Target, an anti-anti-sigma factor from Ilumatobacter (possibly one domain of the protein): MSPLGRIRERGDGTTVVDLDGDADLGALPTLHQLLTRAVDRATNVVLVDLDGLTVLDDAALGLVIGAAAAARRRGVELRLVCTEPRRRERLADTRLDQIVPVDDRTTH

Starting binder, a 116-residue nanobody: QVQLVESGGGLVQPGGRLRLSCAASGFTSSTLVYQWYRQSPGTERELVAAIIPFLDKTDYGDSVKGRFTISRDNAKTTVYLEMNSLKPEDTATYYCSAFVDYGQYWGRGTQVTVSS

Folding the sequences together gives this model.
């Protein structure tokens, strides 16, 4: 069974969550735990990279947005990385990109 | 303290309908996802439906699409599962679950039996 993703640290103090595969209803407990660990470890910024995902269900997106709110309460900024145009349009249509900053590349 | 209490289960004939309720306390606008699961003896627990309050979105397991509807009453912090066109295969214990900032919580379940 493939893990849903990995947490890594960049040299600049950024915590990066590289998601991979299907973030669907079956993956919610794993996704929640991964995001919680990343927010807990972060000192300044968490980048959640969506580009490795094949599937991102609305429930999974809800957990990601909730993690951003939890991070903010702890003085940590959570940002999304999303370069796929249709997924970026989905984030814009729901106005989620006005709530959680969305970067268009993963220069990390 | 987060608490989930299910109600509304019972015995119903095939083709009938039921409405399950999940009363949630100890959390409100910070709930990320509410879910309904079900489990029959000798089977794996099955995800039935989910509602994502922040997005006003719902999702359903393939076996119940078109027959079940999940909904929420914001004022009372209650989650519902409307079950229509019930089949014997829907017989199970139904559990309410919620993801909040700090964990996943479960109710104790309510029994639904679909039989002639």
């Amino acid at each position: 069974m493939s893990p849903l993703g990995r947490i890594r640290e960049r040299g600049d103090g950024t915590t990066v969550v590289d998601l991979d595969g299907d973030a669907d209803l079956g993956a919610l407990p794993t996704l929640h735990q991964l995001l919680t660990r990343a927010v807990d470890r972060a000192t300044n910024v968490v980048l959640v990279d969506l580009d490795g995902l094949t599937v991102l269900d609305d429930a999974a997106l809800g957990l990601v947005i909730g993690a951003a709110a939890a991070a903010r309460r702890r003085g940590v900024e959570l940002r999304l990385v999303c370069t796929e145009p249709r997924r970026r349009e989905r984030l814009a249509d729901t106005r989620l990109d006005q709530i959680v900053p969305v970067d268009d590349r993963t220069t990390h | 303290q987060v608490q989930l209490v299910e109600s509304g289960g019972g015995l119903v004939q095939p083709g009938g309908r039921l409405r399950l309720s999940c009363a949630a306390s100890g959390f409100t606008s910070s709930t990320l996802v509410y879910q309904w699961y079900r489990q029959s003896p000798g089977t794996e627990r099955e995800l039935v439906a989910a509602i994502i309050p922040f997005l006003d979105k719902t999702d359903y397991g393939d076996s119940v699409k078109g027959r079940f509807t999940i909904s929420r009453d914001n004022a009372k912090t209650t989650v519902y599962l409307e079950m229509n066109s019930l089949k014997p295969e829907d017989t199970a214990t139904y559990y309410c679950s919620a993801f909040v900032d700090y964990g996943q919580y479960w109710g104790r379940g309510t029994q639904v039996t679909v039989s002639s």

Numbering runs sequentially along each chain, not by an antibody convention. The target site is mostly helical. It includes Leu25 to Thr36, Asp58 to Arg73, and Thr94 to Ile99, with Asp57 and Arg95 in loops.

All structures and outcomes here are computed, not measured, with each substitution's effect inferred from how the modelled interface scores. Every mutant is made from the best design so far, called the parent, and compared with it. The starting binder has no reliably predicted placement on the target.

## Mutant 1

What does p.Phe99Thr, in CDR3, do to the starting binder?

Prediction: The mutant is inferior by the score. A large aromatic ring gives way to a small polar side chain, but neither design docks convincingly, so no particular contact can be blamed.

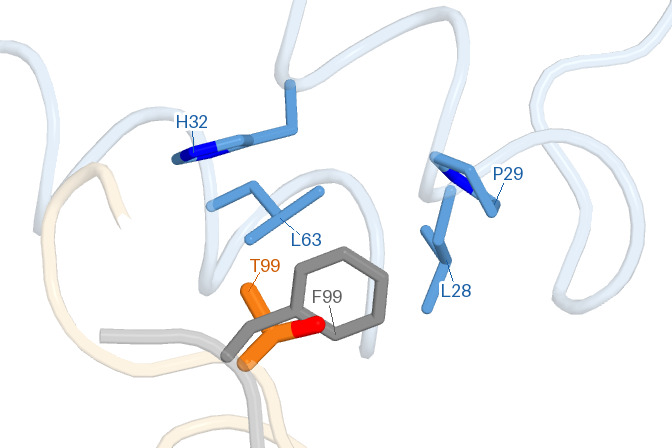
Binder p.Phe99Thr with target Leu28, Pro29, His32 and Leu63, showing the old side chain in gray, the new in orange and target residues in blue. Here and below, any dashes link polar atoms that lie close in one sampled model; the text follows the consensus of the predictions, so the two can differ.

## Mutant 2

How does p.Val33Tyr, in CDR1, compare with the parent?

Prediction: It comes out behind. Tyrosine needs much more room than valine, though with both placements uncertain, crowding is only a guess.

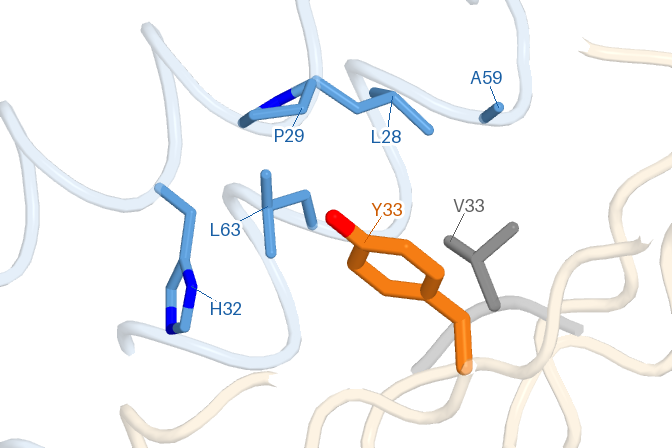
Binder p.Val33Tyr with target Leu28, Pro29, His32, Ala59 and Leu63.

## Mutant 3

What follows from p.Leu32Tyr, also in CDR1?

Prediction: The score is about the same. The model now rests the tyrosine against target Ile65, Gly66 and Ala69, a compact nonpolar surface that could suit a ring. These contacts bring no clear advantage, and the parent stays.

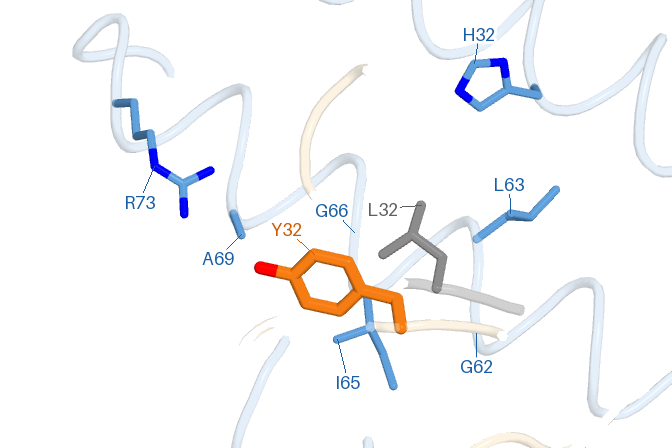
Binder p.Leu32Tyr with target residues including Ile65, Gly66 and Ala69.

## Mutant 4

What is the effect of p.Val33Ala?

Prediction: The modelled interaction gets weaker. Placement remains uncertain, so contacts offer no explanation, but valine now ranks above both a larger and a smaller replacement.

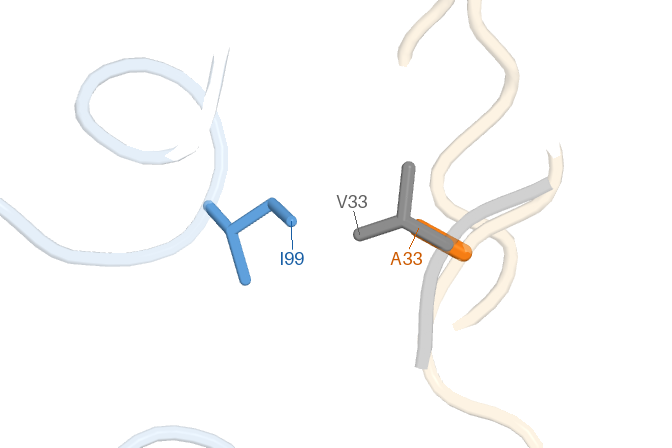
Binder p.Val33Ala with target Ile99, the old binder overlaid on the new pose.

## Mutant 5

How does p.Ile52Thr, in CDR2, fare?

Prediction: It is superior by the score and becomes the parent. The binder now has a credible placement, with Thr52 just grazing target Asp58, Ala59 and Gly62. A smaller, more polar side chain may sit more easily beside the aspartate and helix backbone, although such light contact does not establish the cause.

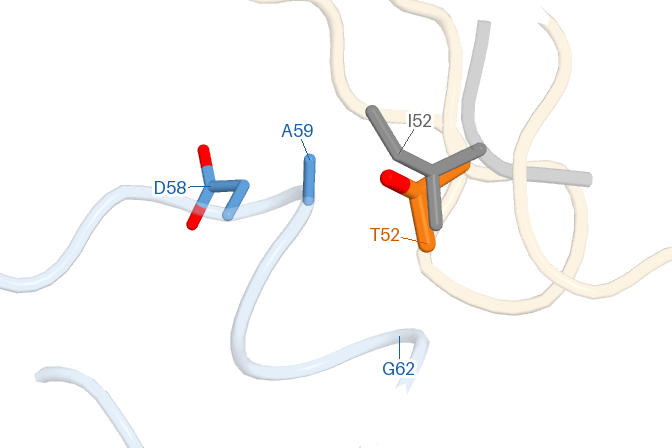
Binder p.Ile52Thr with target Asp58, Ala59 and Gly62.

## Mutant 6

With Thr52 in place, what does p.Asp59Phe do in CDR2?

Prediction: Predicted binding is much weaker. The parent's Asp59 lies against target Leu25 and Asp57 and hydrogen-bonds to the backbone of target Asp58 and Ala59, despite the like charges nearby. With phenylalanine, the binder loses its defined placement. The ring removes the repulsion but cannot make those hydrogen bonds, which suggests that they matter more.

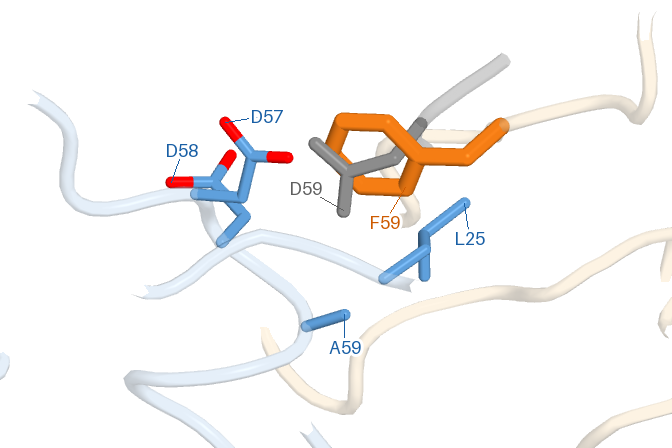
Binder p.Asp59Phe with target Leu25, Asp57, Asp58 and Ala59.

## Mutant 7

What happens when p.Leu32Asn/p.Phe99Tyr/p.Tyr102Met alters CDR1 and CDR3 together?

Prediction: The mutant comes out far ahead, and all three substitutions are carried forward. Binder Tyr102 rested on target Ala70, whereas Met102 reaches His32, Leu35, Thr36, Ala67 and Ala70, and its backbone hydrogen-bonds to that histidine. A flexible, nonpolar chain plausibly fits well between these helices.

Binder Tyr99 keeps the phenylalanine's contacts with target His32 and Leu63 but not those with Leu28 and Pro29. Binder Asn32 only brushes target Gly62, Ile65 and Gly66, where leucine sat against Gly66. Elsewhere, binder Val33, Leu47 and Leu55 pick up target Gly62, Leu28 and Thr94, respectively. The gain cannot be assigned to any one substitution.

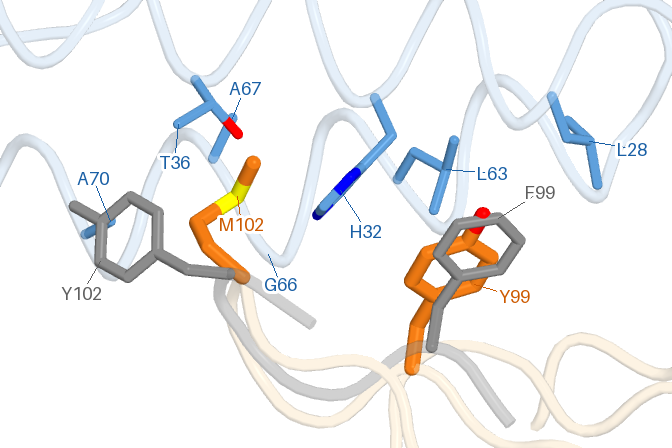
Binder p.Phe99Tyr/p.Tyr102Met with target residues including His32, Thr36, Leu63, Ala67 and Ala70.

## Mutant 8

How does the complex respond to p.Gln35Trp, in CDR1?

Prediction: The modelled interaction gets much weaker. Glutamine scarcely reaches target Leu28, while tryptophan presses on Leu28, Pro29 and His32, and the binder shifts. Binder Leu47 trades target Leu28 for Pro29, and Thr52 settles onto target Ala59 and Gly62 as Val33 leaves them. The bulky ring seems to gain its contacts by displacing a better arrangement.

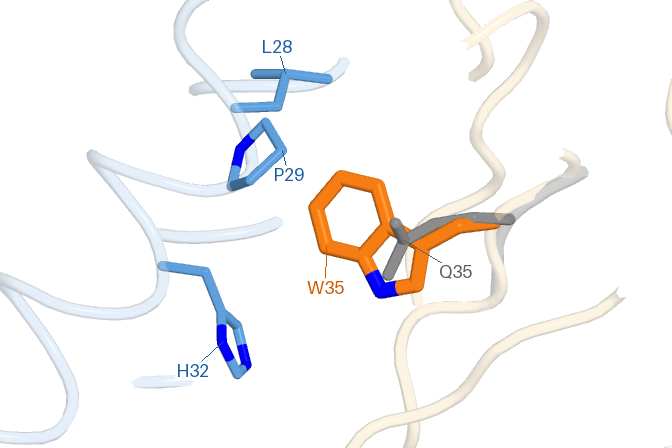
Binder p.Gln35Trp with target Leu28, Pro29 and His32, the old binder overlaid on the new pose.

## Mutant 9

Where does p.Asn32His/p.Leu55Ala/p.Asp101Glu, with one substitution in each CDR, rank?

Prediction: It is inferior to the parent by the score. The new histidine sits more firmly on target Ile65 and Gly66. Binder Glu101 keeps the aspartate's salt bridge to target Arg73 and adds packing on Ala69 and Arg73. Binder Ala55, however, holds none of leucine's contacts with target Asp58, Leu61, Ile65 and Thr94. That lost packing is a likely cost, though it is not tested alone.

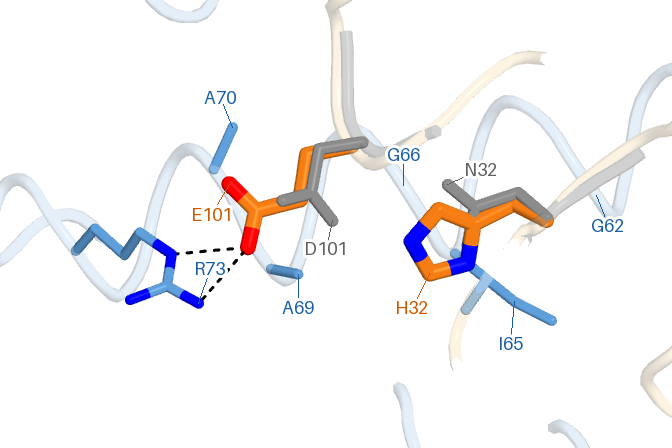
Binder p.Asn32His/p.Asp101Glu with target residues including Ile65, Gly66, Ala69 and Arg73.

## Mutant 10

What does p.Val33Ile, an addition of one carbon, do?

Prediction: Predicted binding is far weaker. Valine nestles against target Ala59, Gly62 and Leu63, and isoleucine retains only the last two. Binder Leu55 also loses target Asp58 and Leu61. Glycine lets a partner come very close to a helix, so even a little extra bulk here may push neighbouring contacts apart.

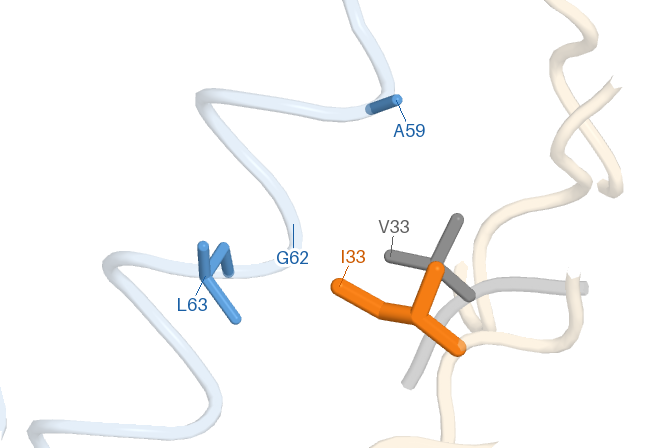
Binder p.Val33Ile with target Ala59, Gly62 and Leu63.

## Mutant 11

How does p.Phe54Met/p.Tyr99Ser/p.Asp101Ser, in CDR2 and CDR3, compare?

Prediction: It falls far behind. In the parent, Phe54 lies on target Ile65, Arg95 and Ile99, Tyr99 covers target His32 and Leu63, and Asp101 pairs with target Arg73. The mutant gives up two rings and a charge and no longer docks reliably. Their separate shares of the loss are unknown.

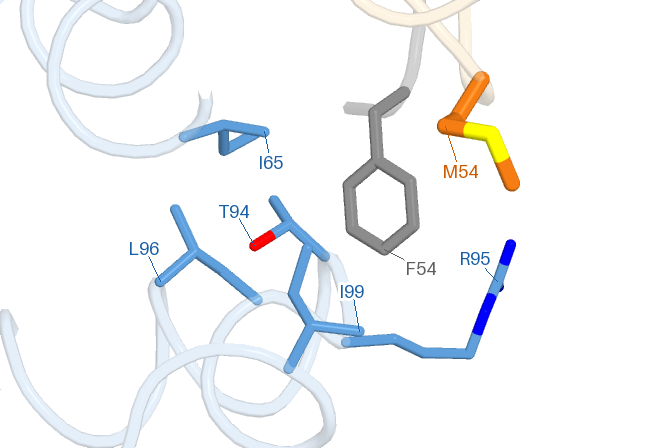
Binder p.Phe54Met with target Ile65, Thr94, Arg95, Leu96 and Ile99, the mutant overlaid on the parent's pose.

## Mutant 12

What is the result of p.Tyr99Leu alone?

Prediction: The modelled interaction gets weaker. Leucine still meets target His32 and Leu63. Binder Thr52 gains target Ala59, and the backbone of binder Val100 gains a hydrogen bond to target His32. Meanwhile, binder Val33 loses target Ala59 and Gly62, and Leu55 loses target Asp58. A flat ring at 99 may seat the whole binder better than a branched chain does.

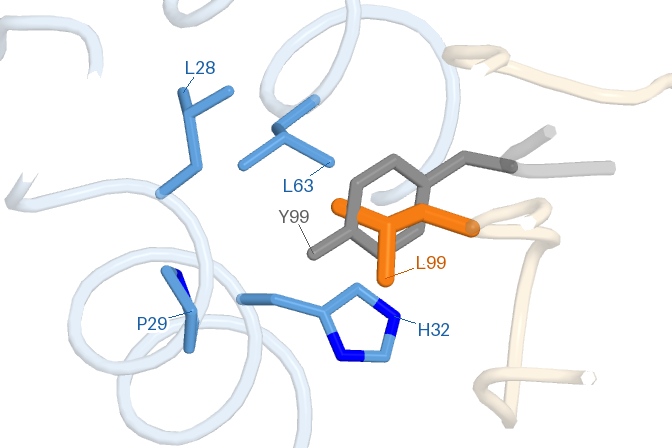
Binder p.Tyr99Leu with target Leu28, Pro29, His32 and Leu63.

## Mutant 13

What does p.Thr31Ile do in CDR1?

Prediction: The mutant is far superior by the score and becomes the parent. Neither side chain makes lasting contact with the target, and binder Met102 even loses its packing on target His32. The contacts do not explain this gain. An effect on the loop's shape is possible but unshown.

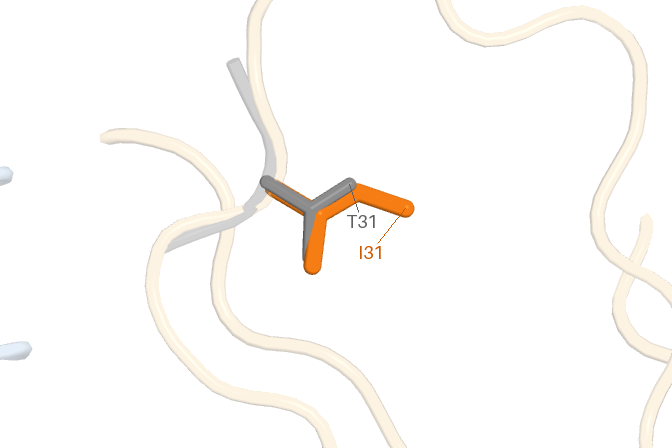
Binder p.Thr31Ile, with no target residue near enough to be drawn.

## Mutant 14

With Ile31 carried forward, how does p.Leu55Arg fare in CDR2?

Prediction: Predicted binding is much weaker. Leucine rests on target Asp58, Leu61 and Thr94. Arginine keeps Thr94 and forms a salt bridge with Asp58, but gives up Leu61 and approaches the like charge of target Arg90. Binder Thr52 gains contacts, while Phe54 loses target Arg95 and Ile99. The new ion pair apparently cannot offset the repulsion and disturbed packing.

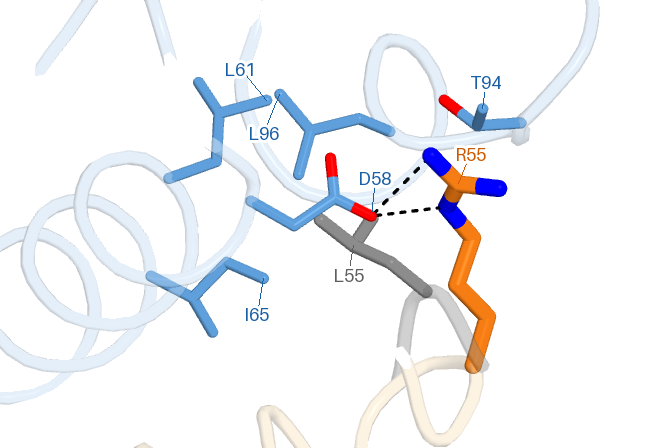
Binder p.Leu55Arg with target Asp58, Leu61, Ile65, Thr94 and Leu96.

## Mutant 15

And what about p.Leu55Thr?

Prediction: This mutant comes out behind the parent. Threonine touches target Asp58 and Thr94 and hydrogen-bonds to the aspartate, but misses Leu61. Binder Asn32 and Thr52 gain contacts, while binder Asp59 loses its packing and backbone hydrogen bond with target Asp58. Alanine, arginine and threonine at 55 all lose target Leu61, suggesting that leucine's nonpolar reach matters.

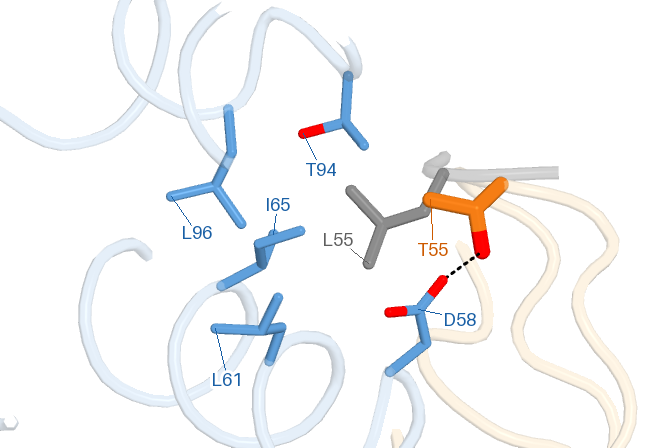
Binder p.Leu55Thr with target Asp58, Leu61, Ile65, Thr94 and Leu96.

## Mutant 16

What is the effect of p.Asp59Glu?

Prediction: Predicted binding is essentially unchanged, and Asp59 stays. Glutamate reproduces the packing on target Leu25, Asp57 and Asp58, the nearby like charges, and the hydrogen bonds to the backbone of target Asp58 and Ala59. Binder Thr52 adds target Asp58 and Phe54 adds target Leu96, without clear benefit. A carboxylate of either length seems to serve.

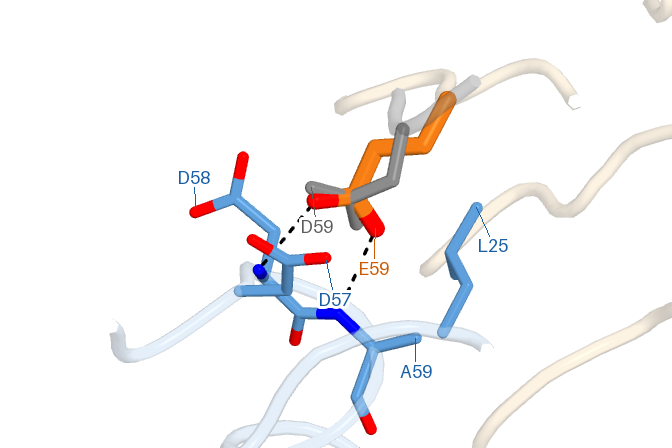
Binder p.Asp59Glu with target Leu25, Asp57, Asp58 and Ala59.

## Mutant 17

How does p.Asp59Thr/p.Tyr99Thr/p.Asp101Glu compare?

Prediction: It is inferior by the score. Binder Thr59 still touches target Leu25 and Asp57 and avoids the charge repulsion, but lacks both backbone hydrogen bonds. Binder Thr99 keeps target Leu63 and loses His32, and Val33 slips off target Ala59. Binder Glu101 preserves the salt bridge to target Arg73 and adds Ala69 and Ala70. The losses fit earlier results at 59 and 99, but their effects cannot be separated.

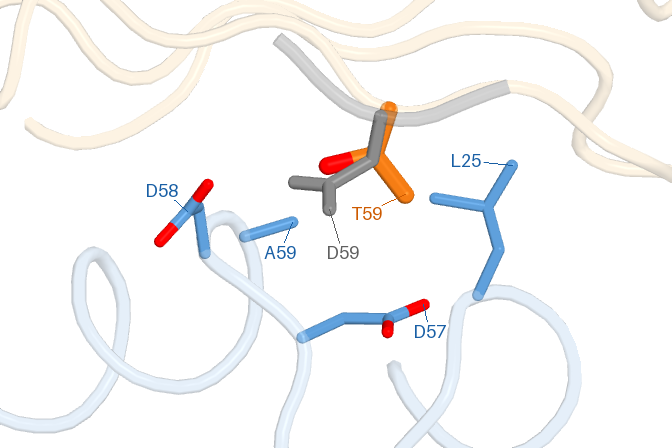
Binder p.Asp59Thr with target Leu25, Asp57, Asp58 and Ala59.

## Mutant 18

What follows from p.Asn32Arg/p.Phe54Tyr/p.Tyr99Arg?

Prediction: The modelled interaction gets far weaker, and no dependable placement remains. Long, charged side chains replace binder Asn32, which skimmed target Gly62, Ile65 and Gly66, and Tyr99, which covered target His32 and Leu63. Binder position 54, formerly against target Ile65, Arg95 and Ile99, gains a hydroxyl. These largely nonpolar patches may accommodate polar groups poorly, but no single substitution can be blamed.

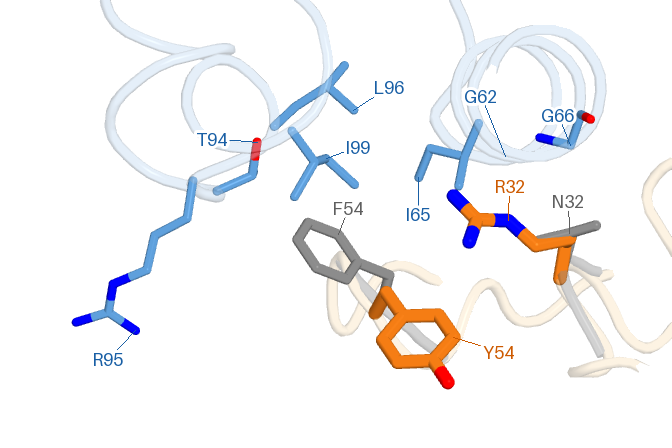
Binder p.Asn32Arg/p.Phe54Tyr with target residues including Gly62, Ile65, Gly66, Arg95 and Ile99, the mutant overlaid on the parent's pose.

## Mutant 19

How does p.Val33Gly fare?

Prediction: It comes out far behind. Valine's packing on target Ala59, Gly62 and Leu63 disappears, and glycine makes no lasting contact in its place. With alanine, isoleucine and tyrosine also trailing their parents, this position appears to need a close match in size.

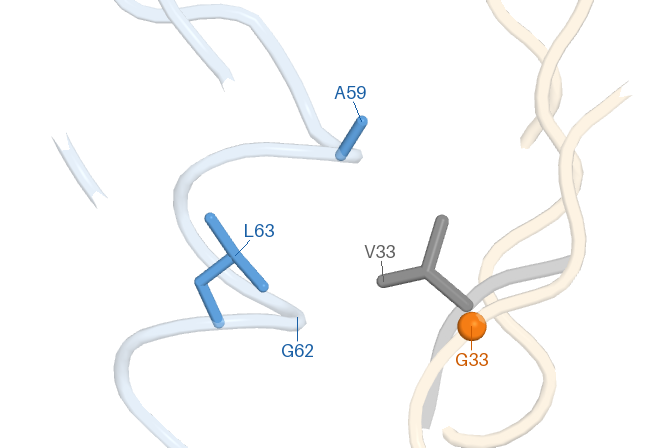
Binder p.Val33Gly with target Ala59, Gly62 and Leu63.

## What the target wants

The best design is mutant 13, which carries p.Thr31Ile/p.Leu32Asn/p.Ile52Thr/p.Phe99Tyr/p.Tyr102Met. It is far superior to the starting binder by the score, and its interface is confidently predicted.

Final sequence: QVQLVESGGGLVQPGGRLRLSCAASGFTSSINVYQWYRQSPGTERELVAAITPFLDKTDYGDSVKGRFTISRDNAKTTVYLEMNSLKPEDTATYYCSAYVDMGQYWGRGTQVTVSS

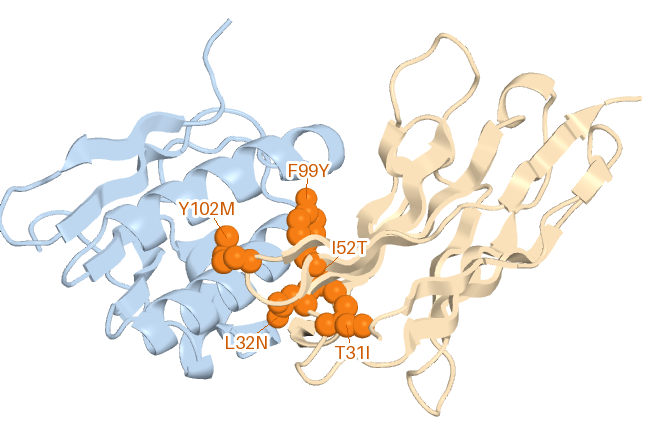
The whole final complex, with the target in pale blue, the binder in pale orange and side chains that differ from the start as orange spheres.

The predictions favor closely fitted, mostly nonpolar packing on the target's helices. The clearest preferences are valine at binder position 33, against target Ala59, Gly62 and Leu63; leucine at 55, reaching target Leu61 and Thr94; and an aromatic ring at 99, on target His32 and Leu63. Position 59 does best with aspartate or glutamate, hydrogen-bonded to the backbone of target Asp58 and Ala59.

The favored interface also puts binder Phe54 on target Ile65, Arg95 and Ile99, Met102 among target Leu35, Thr36, Ala67 and Ala70, and an acidic residue at 101 beside target Arg73. These binder positions are only ever changed in combination, so their individual value is less certain. Binder Leu47, in the framework, and Lys57 add untested contacts with target Leu25 and Leu28, and with Asp58, respectively. Binder Thr52 and Ile31 are each favored despite little or no direct contact.

The predictions argue against resizing binder Val33, placing tryptophan at 35, removing the ring at 99 or the carboxylate at 59, and trading Leu55's packing for a salt bridge or hydrogen bond. New contacts count for little in these models when they displace the ones that seat the binder.